User: The target is an anti-sigma factor antagonist from unclassified Acidobacteriota.

Target sequence: MSAPLLIRLRSAGDVTILELSGHLVFDEGDRAFREQVTSLVSAGRNRLIVDLKNVSYMDSGGVGGLVAMFLHVVKRGGRLKLLCPSERACRVLTMTQLMSVFEVFPTEEQAIASFGLPAATAAALPMKPGKPIGA

Starting minibinder: SEEDEEDVRFVKDIVRRVLEALMDLDDEDYEFLKALFEDVDDAETKEELKESLYKILNYLKRKKPKEGFEELQRIMIKFIKKFIKILEKN

In silico complex, binder last:
Amino acid sequence: MSAPLLIRLRSAGDVTILELSGHLVFDEGDRAFREQVTSLVSAGRNRLIVDLKNVSYMDSGGVGGLVAMFLHVVKRGGRLKLLCPSERACRVLTMTQLMSVFEVFPTEEQAIASFGLPAATAAALPMKPGKPIGA
Amino acid sequence: SEEDEEDVRFVKDIVRRVLEALMDLDDEDYEFLKALFEDVDDAETKEELKESLYKILNYLKRKKPKEGFEELQRIMIKFIKKFIKILEKN
């Protein structure tokens, strides 16, 4: 039985960071990820960073989920970008050469800045889970 | 081989997600895209799957993008080209 996927949300302005921990695999982890992204997009959050730092395993279902959600967000006029600070978390994407289709960043600061936010401002505004973005 | 079977399963799982996105985007070609989805499901070898992927690639290259979805279609073409490359390695 695979370890569950845990998802923690943070915000930097209108950018949402999804911190994934555990196994991004078929079926449960992939489903949890897809449901979370779909919910964010439906709520108008379409500038997303998926942080893979704590993803210990990823299979073809997990990569498929990343592809599906990337396409889903692009279809809604947004962008889903990847934060991959280690080779281990990104190994499947690197070996399959899918890295060139995604925008992949080694640091959260760079990923946030790619959406046009100042690096200093982005670093200063992590939010705790559960606090709404904006009022 | 076992590596070939793993590559085929890997590409199938991901290509299905791309085809589902295409079927959601374009009702006019739904039956054609559904047939391509089944063609992908039925493929058992790298060569069979590559043939299916070339059909999808040719469709995407010839299809006029729907207004507002030009970037999405270019991205889908990128994915299909990468899947073909995965099947050609080794």

Model: All the structures and binding outcomes here are computed, not measured.

User: What does Asp7Ile/Phe10Leu do to the binder?

Model: Both positions are in helix 1. Asp7 has no lasting contact with the target, while Phe10 rests against the target's Ser60, Val63, Val92 and Thr96. The modelled interface deteriorates sharply. Ile7 stays out of contact, and Leu10 keeps Ser60 and Thr96 but loses both valines. Leucine may be too small for this patch, though either edit could contribute. The starting design remains the template.

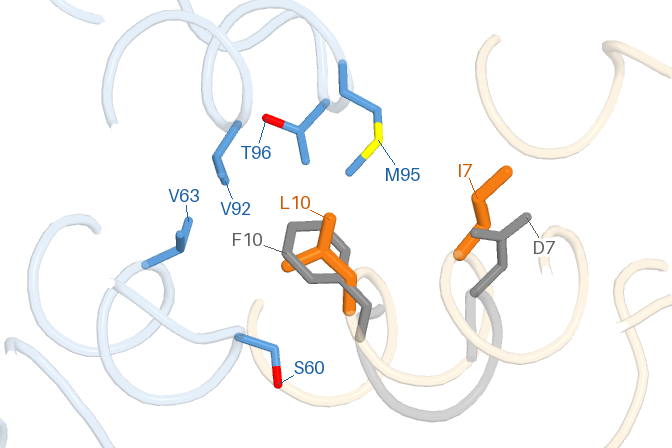
Phe10Leu and Asp7Ile near the target's Ser60, Val63, Val92 and Thr96, with old side chains gray, new ones orange and target residues blue. Throughout, dashed lines are the polar contacts of just the one model drawn; the text follows the consensus of the predictions, so the two can differ.

User: What about Leu25Tyr?

Model: Leu25, in helix 1, only grazes the target's Lys75. The edit is computed to be neutral and is not kept. Tyrosine lies against that lysine, while the binder's Arg17 loses contact with the target's Ala68, so the gain and loss may cancel.

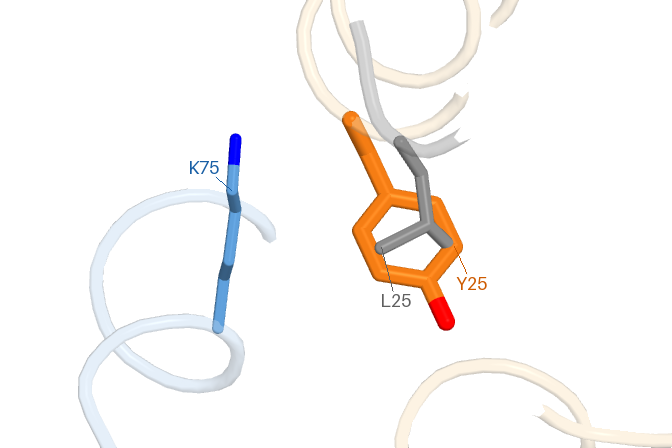
Leu25Tyr beside the target's Lys75.

User: And Phe10His/Glu71Asp?

Model: Phe10 covers the patch around the target's Val63 and Val92, and the binder's Glu71, in helix 4, forms a salt bridge with the target's Arg79. The pair is predicted to destabilize the complex. Asp71 preserves the bridge, but His10 reaches only Ser60. A smaller, more polar ring probably suits the valines poorly, although its effect is not isolated.

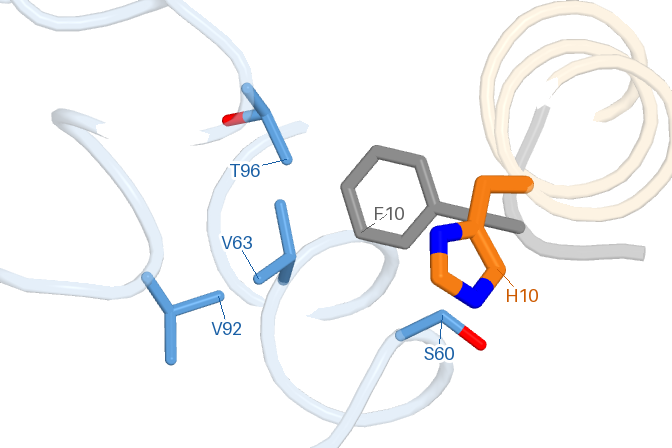
Phe10His with the target's Ser60, Val63, Val92 and Thr96.

User: How does Phe10Pro/Asp13Glu fare?

Model: Asp13 sits a helical turn from Phe10, and both touch the target's Ser60, the aspartate through a hydrogen bond. This variant is computed to be unfavorable. Glu13 keeps the hydrogen bond, but Pro10 hardly reaches Ser60 and leaves the rest of the patch. Proline also lacks the backbone NH that a helix uses, which may add to the cost.

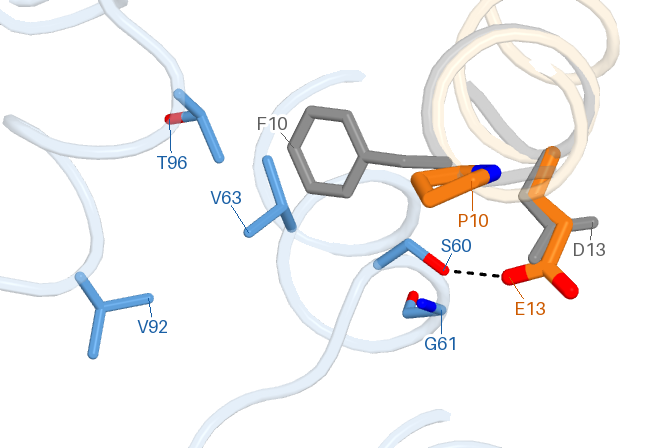
Phe10Pro and Asp13Glu with the target's Ser60, Gly61, Val63, Val92 and Thr96.

User: What happens with Asp13Glu alone?

Model: Asp13 leans on the target's Ser60 as well as hydrogen bonding to it. The modelled interface is about as good as before, and the template stays. Glu13 gives up the hydrogen bond but lies against Ser60 and Gly61. Either acid seems acceptable, which points to proline as the problem in the previous variant.

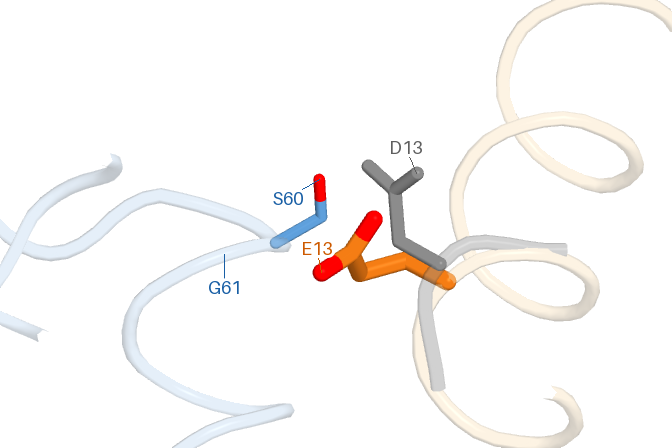
Asp13Glu beside the target's Ser60 and Gly61.

User: What about Phe10Leu/Asp41Ser?

Model: Phe10 spans the target's Ser60, Val63, Val92 and Thr96, whereas Asp41, in helix 2, makes no consistent contact. The modelled interface deteriorates. Ser41 is also out of contact, and Leu10 again misses both valines. The same loss with a different partner edit strengthens the suspicion that the ring matters.

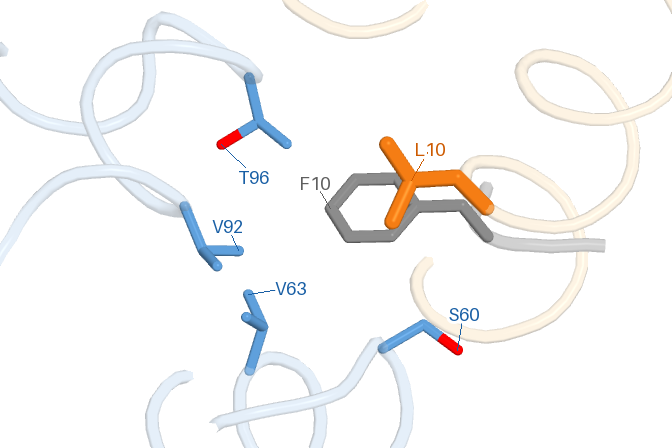
Phe10Leu with the target's Ser60, Val63, Val92 and Thr96.

User: What does Ala21Val do?

Model: The binder's Ala21, in helix 1, just brushes the target's Leu71. Predicted stability is essentially unchanged, so the edit is left out. Valine makes fuller contact with that leucine, while the binder's Lys89 loses its hydrogen bond to the backbone of the target's Met95. That bond also disappears in the unfavorable variants so far, but this result suggests its loss alone does not explain them.

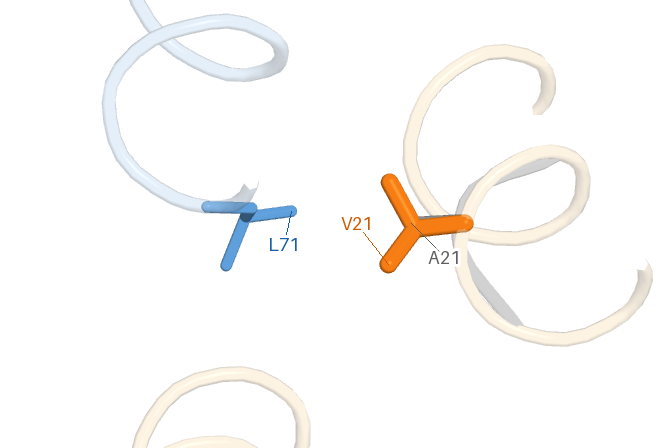
Ala21Val beside the target's Leu71, with the old binder laid onto the new pose.

User: And Phe10Leu/Lys85His?

Model: Phe10 lies on the patch with the target's Val63 and Val92, and Lys85, in helix 4, skims the target's Gln97. Together the edits are computed to be unfavorable. His85 rests against Gln97 and hydrogen bonds to it, but Leu10 reaches only Ser60 and Thr96. Any benefit from the new polar contact apparently fails to offset the lost nonpolar packing.

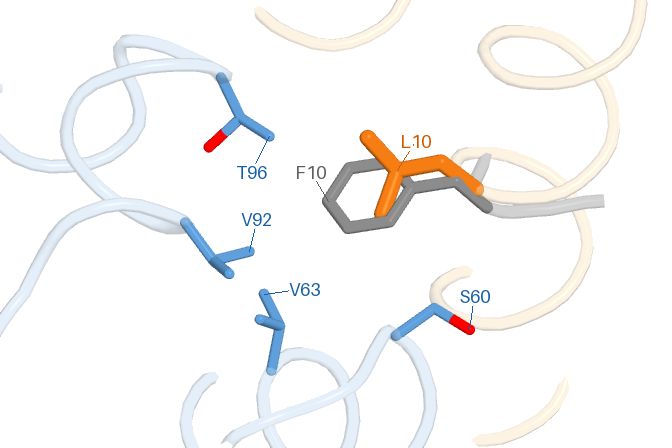
Phe10Leu with the target's Ser60, Val63, Val92 and Thr96.

User: What about Phe69Gln?

Model: Phe69 sits in a binder loop, against the target's Lys75. The edit is predicted neither to stabilize nor to destabilize the complex, and is not adopted. Gln69 holds no lasting contact, while the binder's Ile14 picks up the target's Gly64. This ring appears dispensable, perhaps because a flexible lysine offers it little surface to bury.

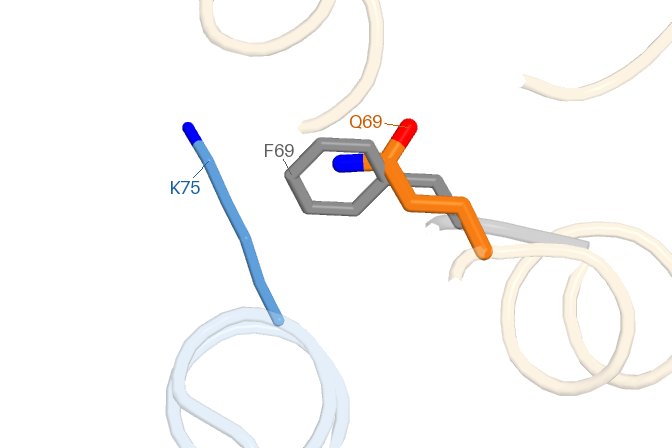
Phe69Gln near the target's Lys75.

User: How does Asp24Phe fare?

Model: Asp24, in helix 1, makes only glancing contact with the target's Lys75. The modelled interface deteriorates. Phe24 gets no better purchase on the lysine, and the binder's Lys89 loses its bond to the target's Met95. Removing a negative charge near Lys75 without burying the new ring is a plausible cause.

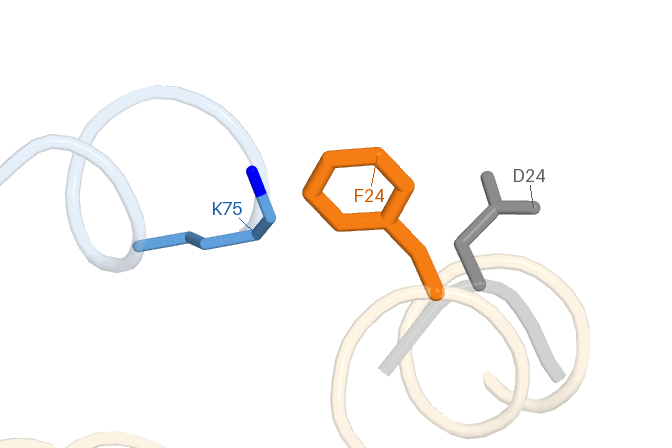
Asp24Phe near the target's Lys75.

User: What does Glu71Leu do?

Model: It replaces the helix 4 glutamate that pairs with the target's Arg79. The edit is predicted to stabilize the complex, and this variant becomes the template. The binder's new leucine settles against the target's Val74. Helix 1 gains contacts too: Phe10 with the target's Leu98, Ile14 with its Gly64, and Ala21 with its Leu71. Nonpolar packing here seems worth more than the salt bridge, which may have had to compete with water.

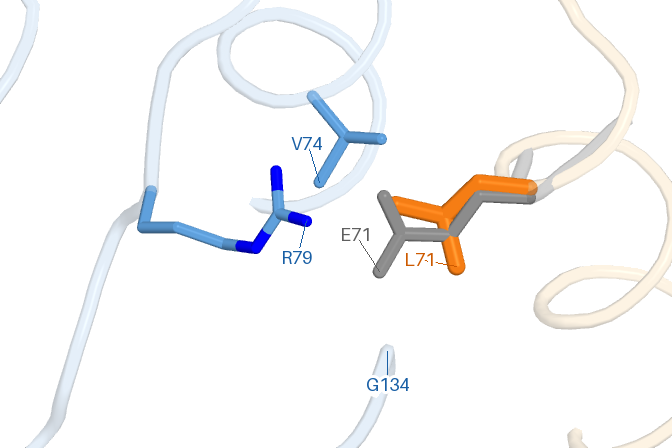
Glu71Leu with the target's Val74, Arg79 and Gly134.

User: On that template, what about Phe10Leu/Arg17Glu?

Model: Phe10 now touches the target's Leu98 along with its earlier partners. Arg17, in helix 1, forms a salt bridge with the target's Asp30, lies over Gly64 and Ala68, and sits near the like charge of Arg34. The variant is computed to be unfavorable. Glu17 pairs with Arg34 and keeps Ala68, but loses Asp30 and Gly64. Leu10 retains only Ser60 and Thr96, and the binder's Ile14 slips off Val63 and Gly64. Helix 1 seems less well seated, but the charge reversal cannot be judged separately.

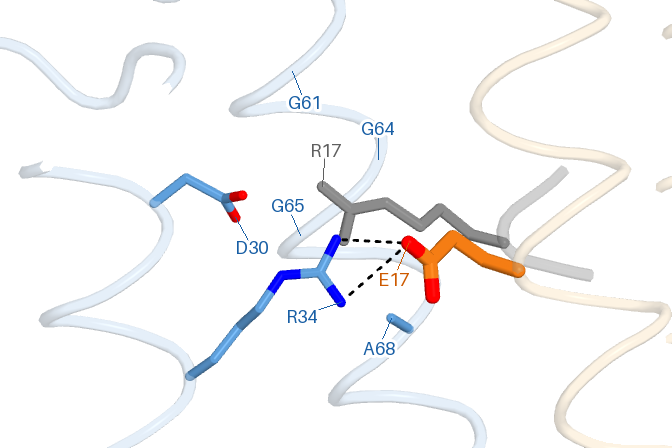
Arg17Glu among the target's Asp30, Arg34, Gly61, Gly64, Gly65 and Ala68.

User: And Arg9Lys/Phe10Leu?

Model: Arg9, in helix 1, has no regular partner on the target, while Phe10 covers the patch that includes Val63, Val92 and Leu98. The modelled interface deteriorates greatly. Lys9 only grazes Ser60, and Leu10 loses both valines and Leu98. Every variant with Leu10 loses ground, consistent with a need for the larger ring, though the contacts do not explain why some fall further than others.

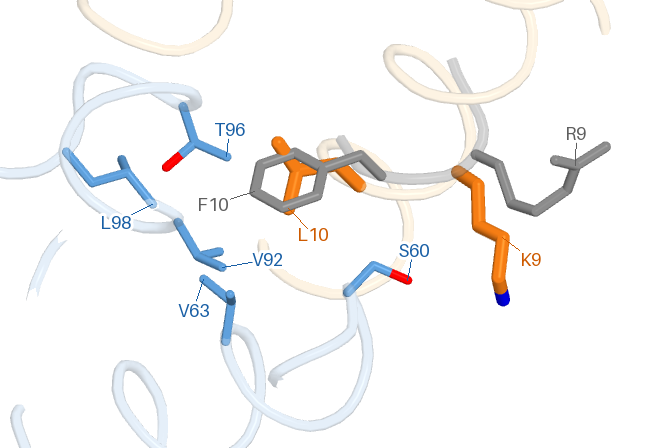
Phe10Leu and Arg9Lys near the target's Ser60, Val63, Val92, Thr96 and Leu98.

User: What happens with Ile14Val/Ile75Gly?

Model: Ile14, in helix 1, rests on the target's Val63, Gly64 and Val67. The binder's Ile75, in helix 4, meets the target's Phe70, Val74 and Ile133. The pair is computed to be strongly unfavorable. No reliable binding arrangement emerges, so new contacts cannot be described. Glycine removes a whole nonpolar side chain and tends to loosen helices, making it the likelier cause, but both positions change at once.

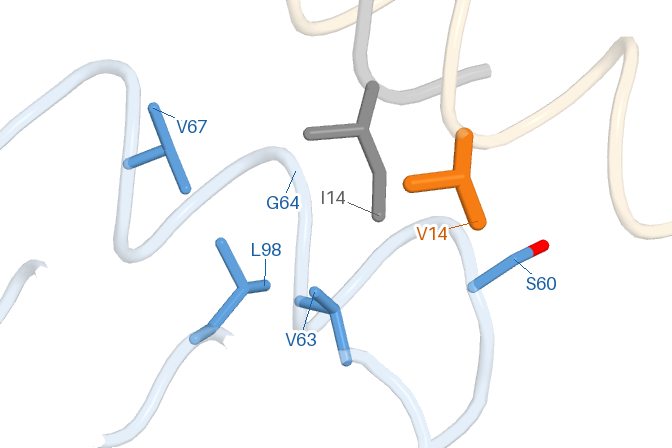
Ile14Val with the target's Ser60, Val63, Gly64, Val67 and Leu98.

User: What about Phe69Gln/Phe79Met?

Model: Phe69 touches the target's Lys75. The binder's Phe79, in helix 4, nestles among the target's Val67, Phe70, Leu71, Leu98, Val101 and Phe102. These edits are predicted to destabilize the complex severely. Gln69 scarcely reaches the lysine, and Met79 loses Leu98 and Phe102. Since Phe69Gln alone is neutral on the earlier template, methionine is probably responsible: its slim, flexible chain would fill this hydrophobic pocket less well than a ring.

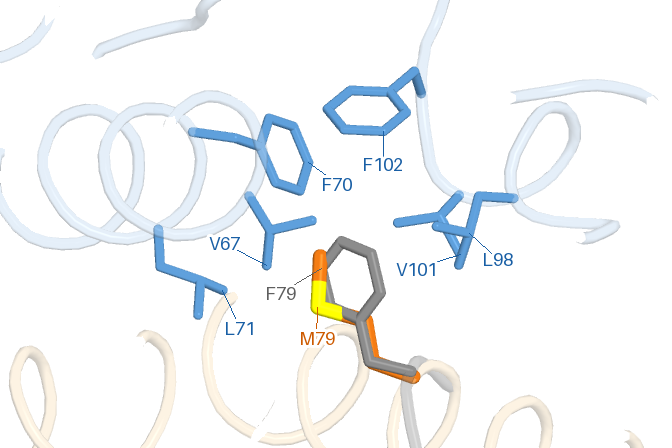
Phe79Met among the target's Val67, Phe70, Leu71, Leu98, Val101 and Phe102.

User: And Ile14Asn/Leu25Tyr?

Model: Ile14 covers the target's Val63, Gly64 and Val67, and Leu25 lightly touches its Lys75. The modelled interface deteriorates drastically, and the binder's placement becomes too uncertain to read contacts from. Leu25Tyr alone is neutral on the earlier template, so suspicion falls on asparagine, whose polar amide would find few hydrogen bond partners against the valines.

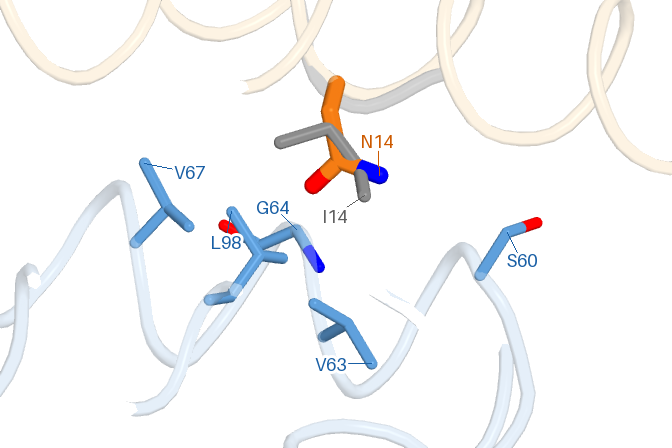
Ile14Asn with the target's Ser60, Val63, Gly64, Val67 and Leu98, the variant laid onto the earlier design's pose.

User: What does Arg74Glu do?

Model: The binder's Arg74 lies in helix 4 with no persistent target contact. Reversing its charge is computed to be highly unfavorable. Glu74 makes no steady contact either, so the contacts do not explain the result. An effect on the binder's own fold or on longer-range electrostatics is possible.

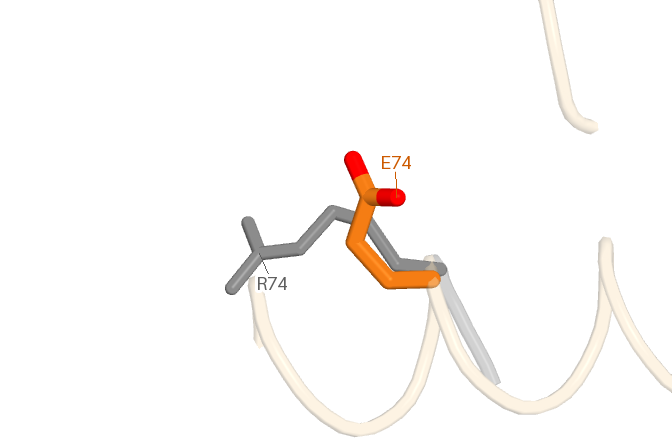
Arg74Glu, with no target residue close enough to be drawn.

User: How does Ala21Met fare?

Model: In this template, Ala21 sits against the target's Leu71. The edit is predicted to destabilize the complex substantially. Met21 touches the same leucine and gains no other partner. With valine tolerated on the earlier template, the longer methionine may be too large for the space, although the contacts alone do not show this.

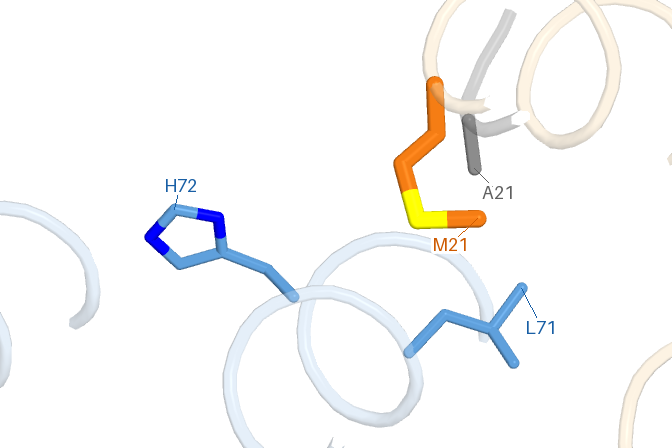
Ala21Met near the target's Leu71 and His72.

User: What about Ile14Val/Asp24Glu?

Model: Ile14 lies on the target's Val63, Gly64 and Val67, and in this template Asp24 forms a salt bridge with its Lys75. The modelled interface improves, and this variant becomes the template. Val14 and Glu24 keep the same partners, so the contacts do not reveal the source of the gain. Valine may fit more snugly, or the longer glutamate may reach the lysine more easily, and neither edit is tested alone. Valine's success here does suggest that glycine causes the failure of Ile14Val/Ile75Gly.

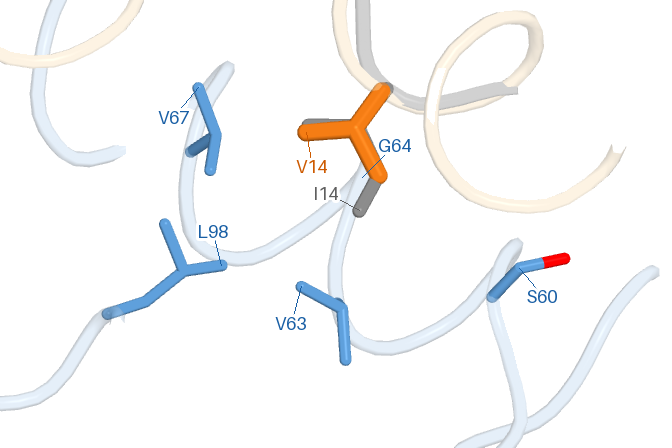
Ile14Val with the target's Ser60, Val63, Gly64, Val67 and Leu98.

User: Which design is best overall?

Model: The one carrying Ile14Val/Asp24Glu/Glu71Leu. It is computed to be far more favorable than the starting design, and its interface is predicted with confidence.

Final sequence: SEEDEEDVRFVKDVVRRVLEALMELDDEDYEFLKALFEDVDDAETKEELKESLYKILNYLKRKKPKEGFELLQRIMIKFIKKFIKILEKN

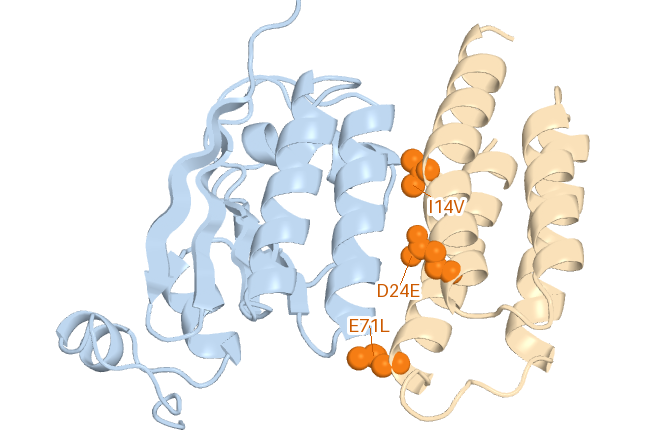
The whole final complex, with the target pale blue, the binder pale orange and the side chains that differ from the start as orange spheres.

User: What does this target want from a binder?

Model: The predictions favor a largely nonpolar face built from helices 1 and 4. Phenylalanine is preferred at binder position 10, against the target's Ser60, Val63, Thr96 and Leu98, and at position 79, in the pocket lined by Val67, Phe70, Leu71, Leu98, Val101 and Phe102. Position 14 suits valine or isoleucine over the target's Val63, Gly64 and Val67, and position 21 suits a small side chain against its Leu71. Near the target's Val74, the predictions favor isoleucine at binder position 75 and leucine at 71, even at the price of a salt bridge.

Around that core, the best design keeps an acid at 13 by the target's Ser60, arginine at 17 by its Asp30, and an acid at 24 by its Lys75. Binder positions 25 and 69 appear more forgiving.

The predictions disfavor methionine at 21, phenylalanine at 24 and glutamate at 74. On the less direct evidence of paired edits, they also argue against smaller replacements for Phe10 or Phe79, a polar residue at 14, and glycine at 75.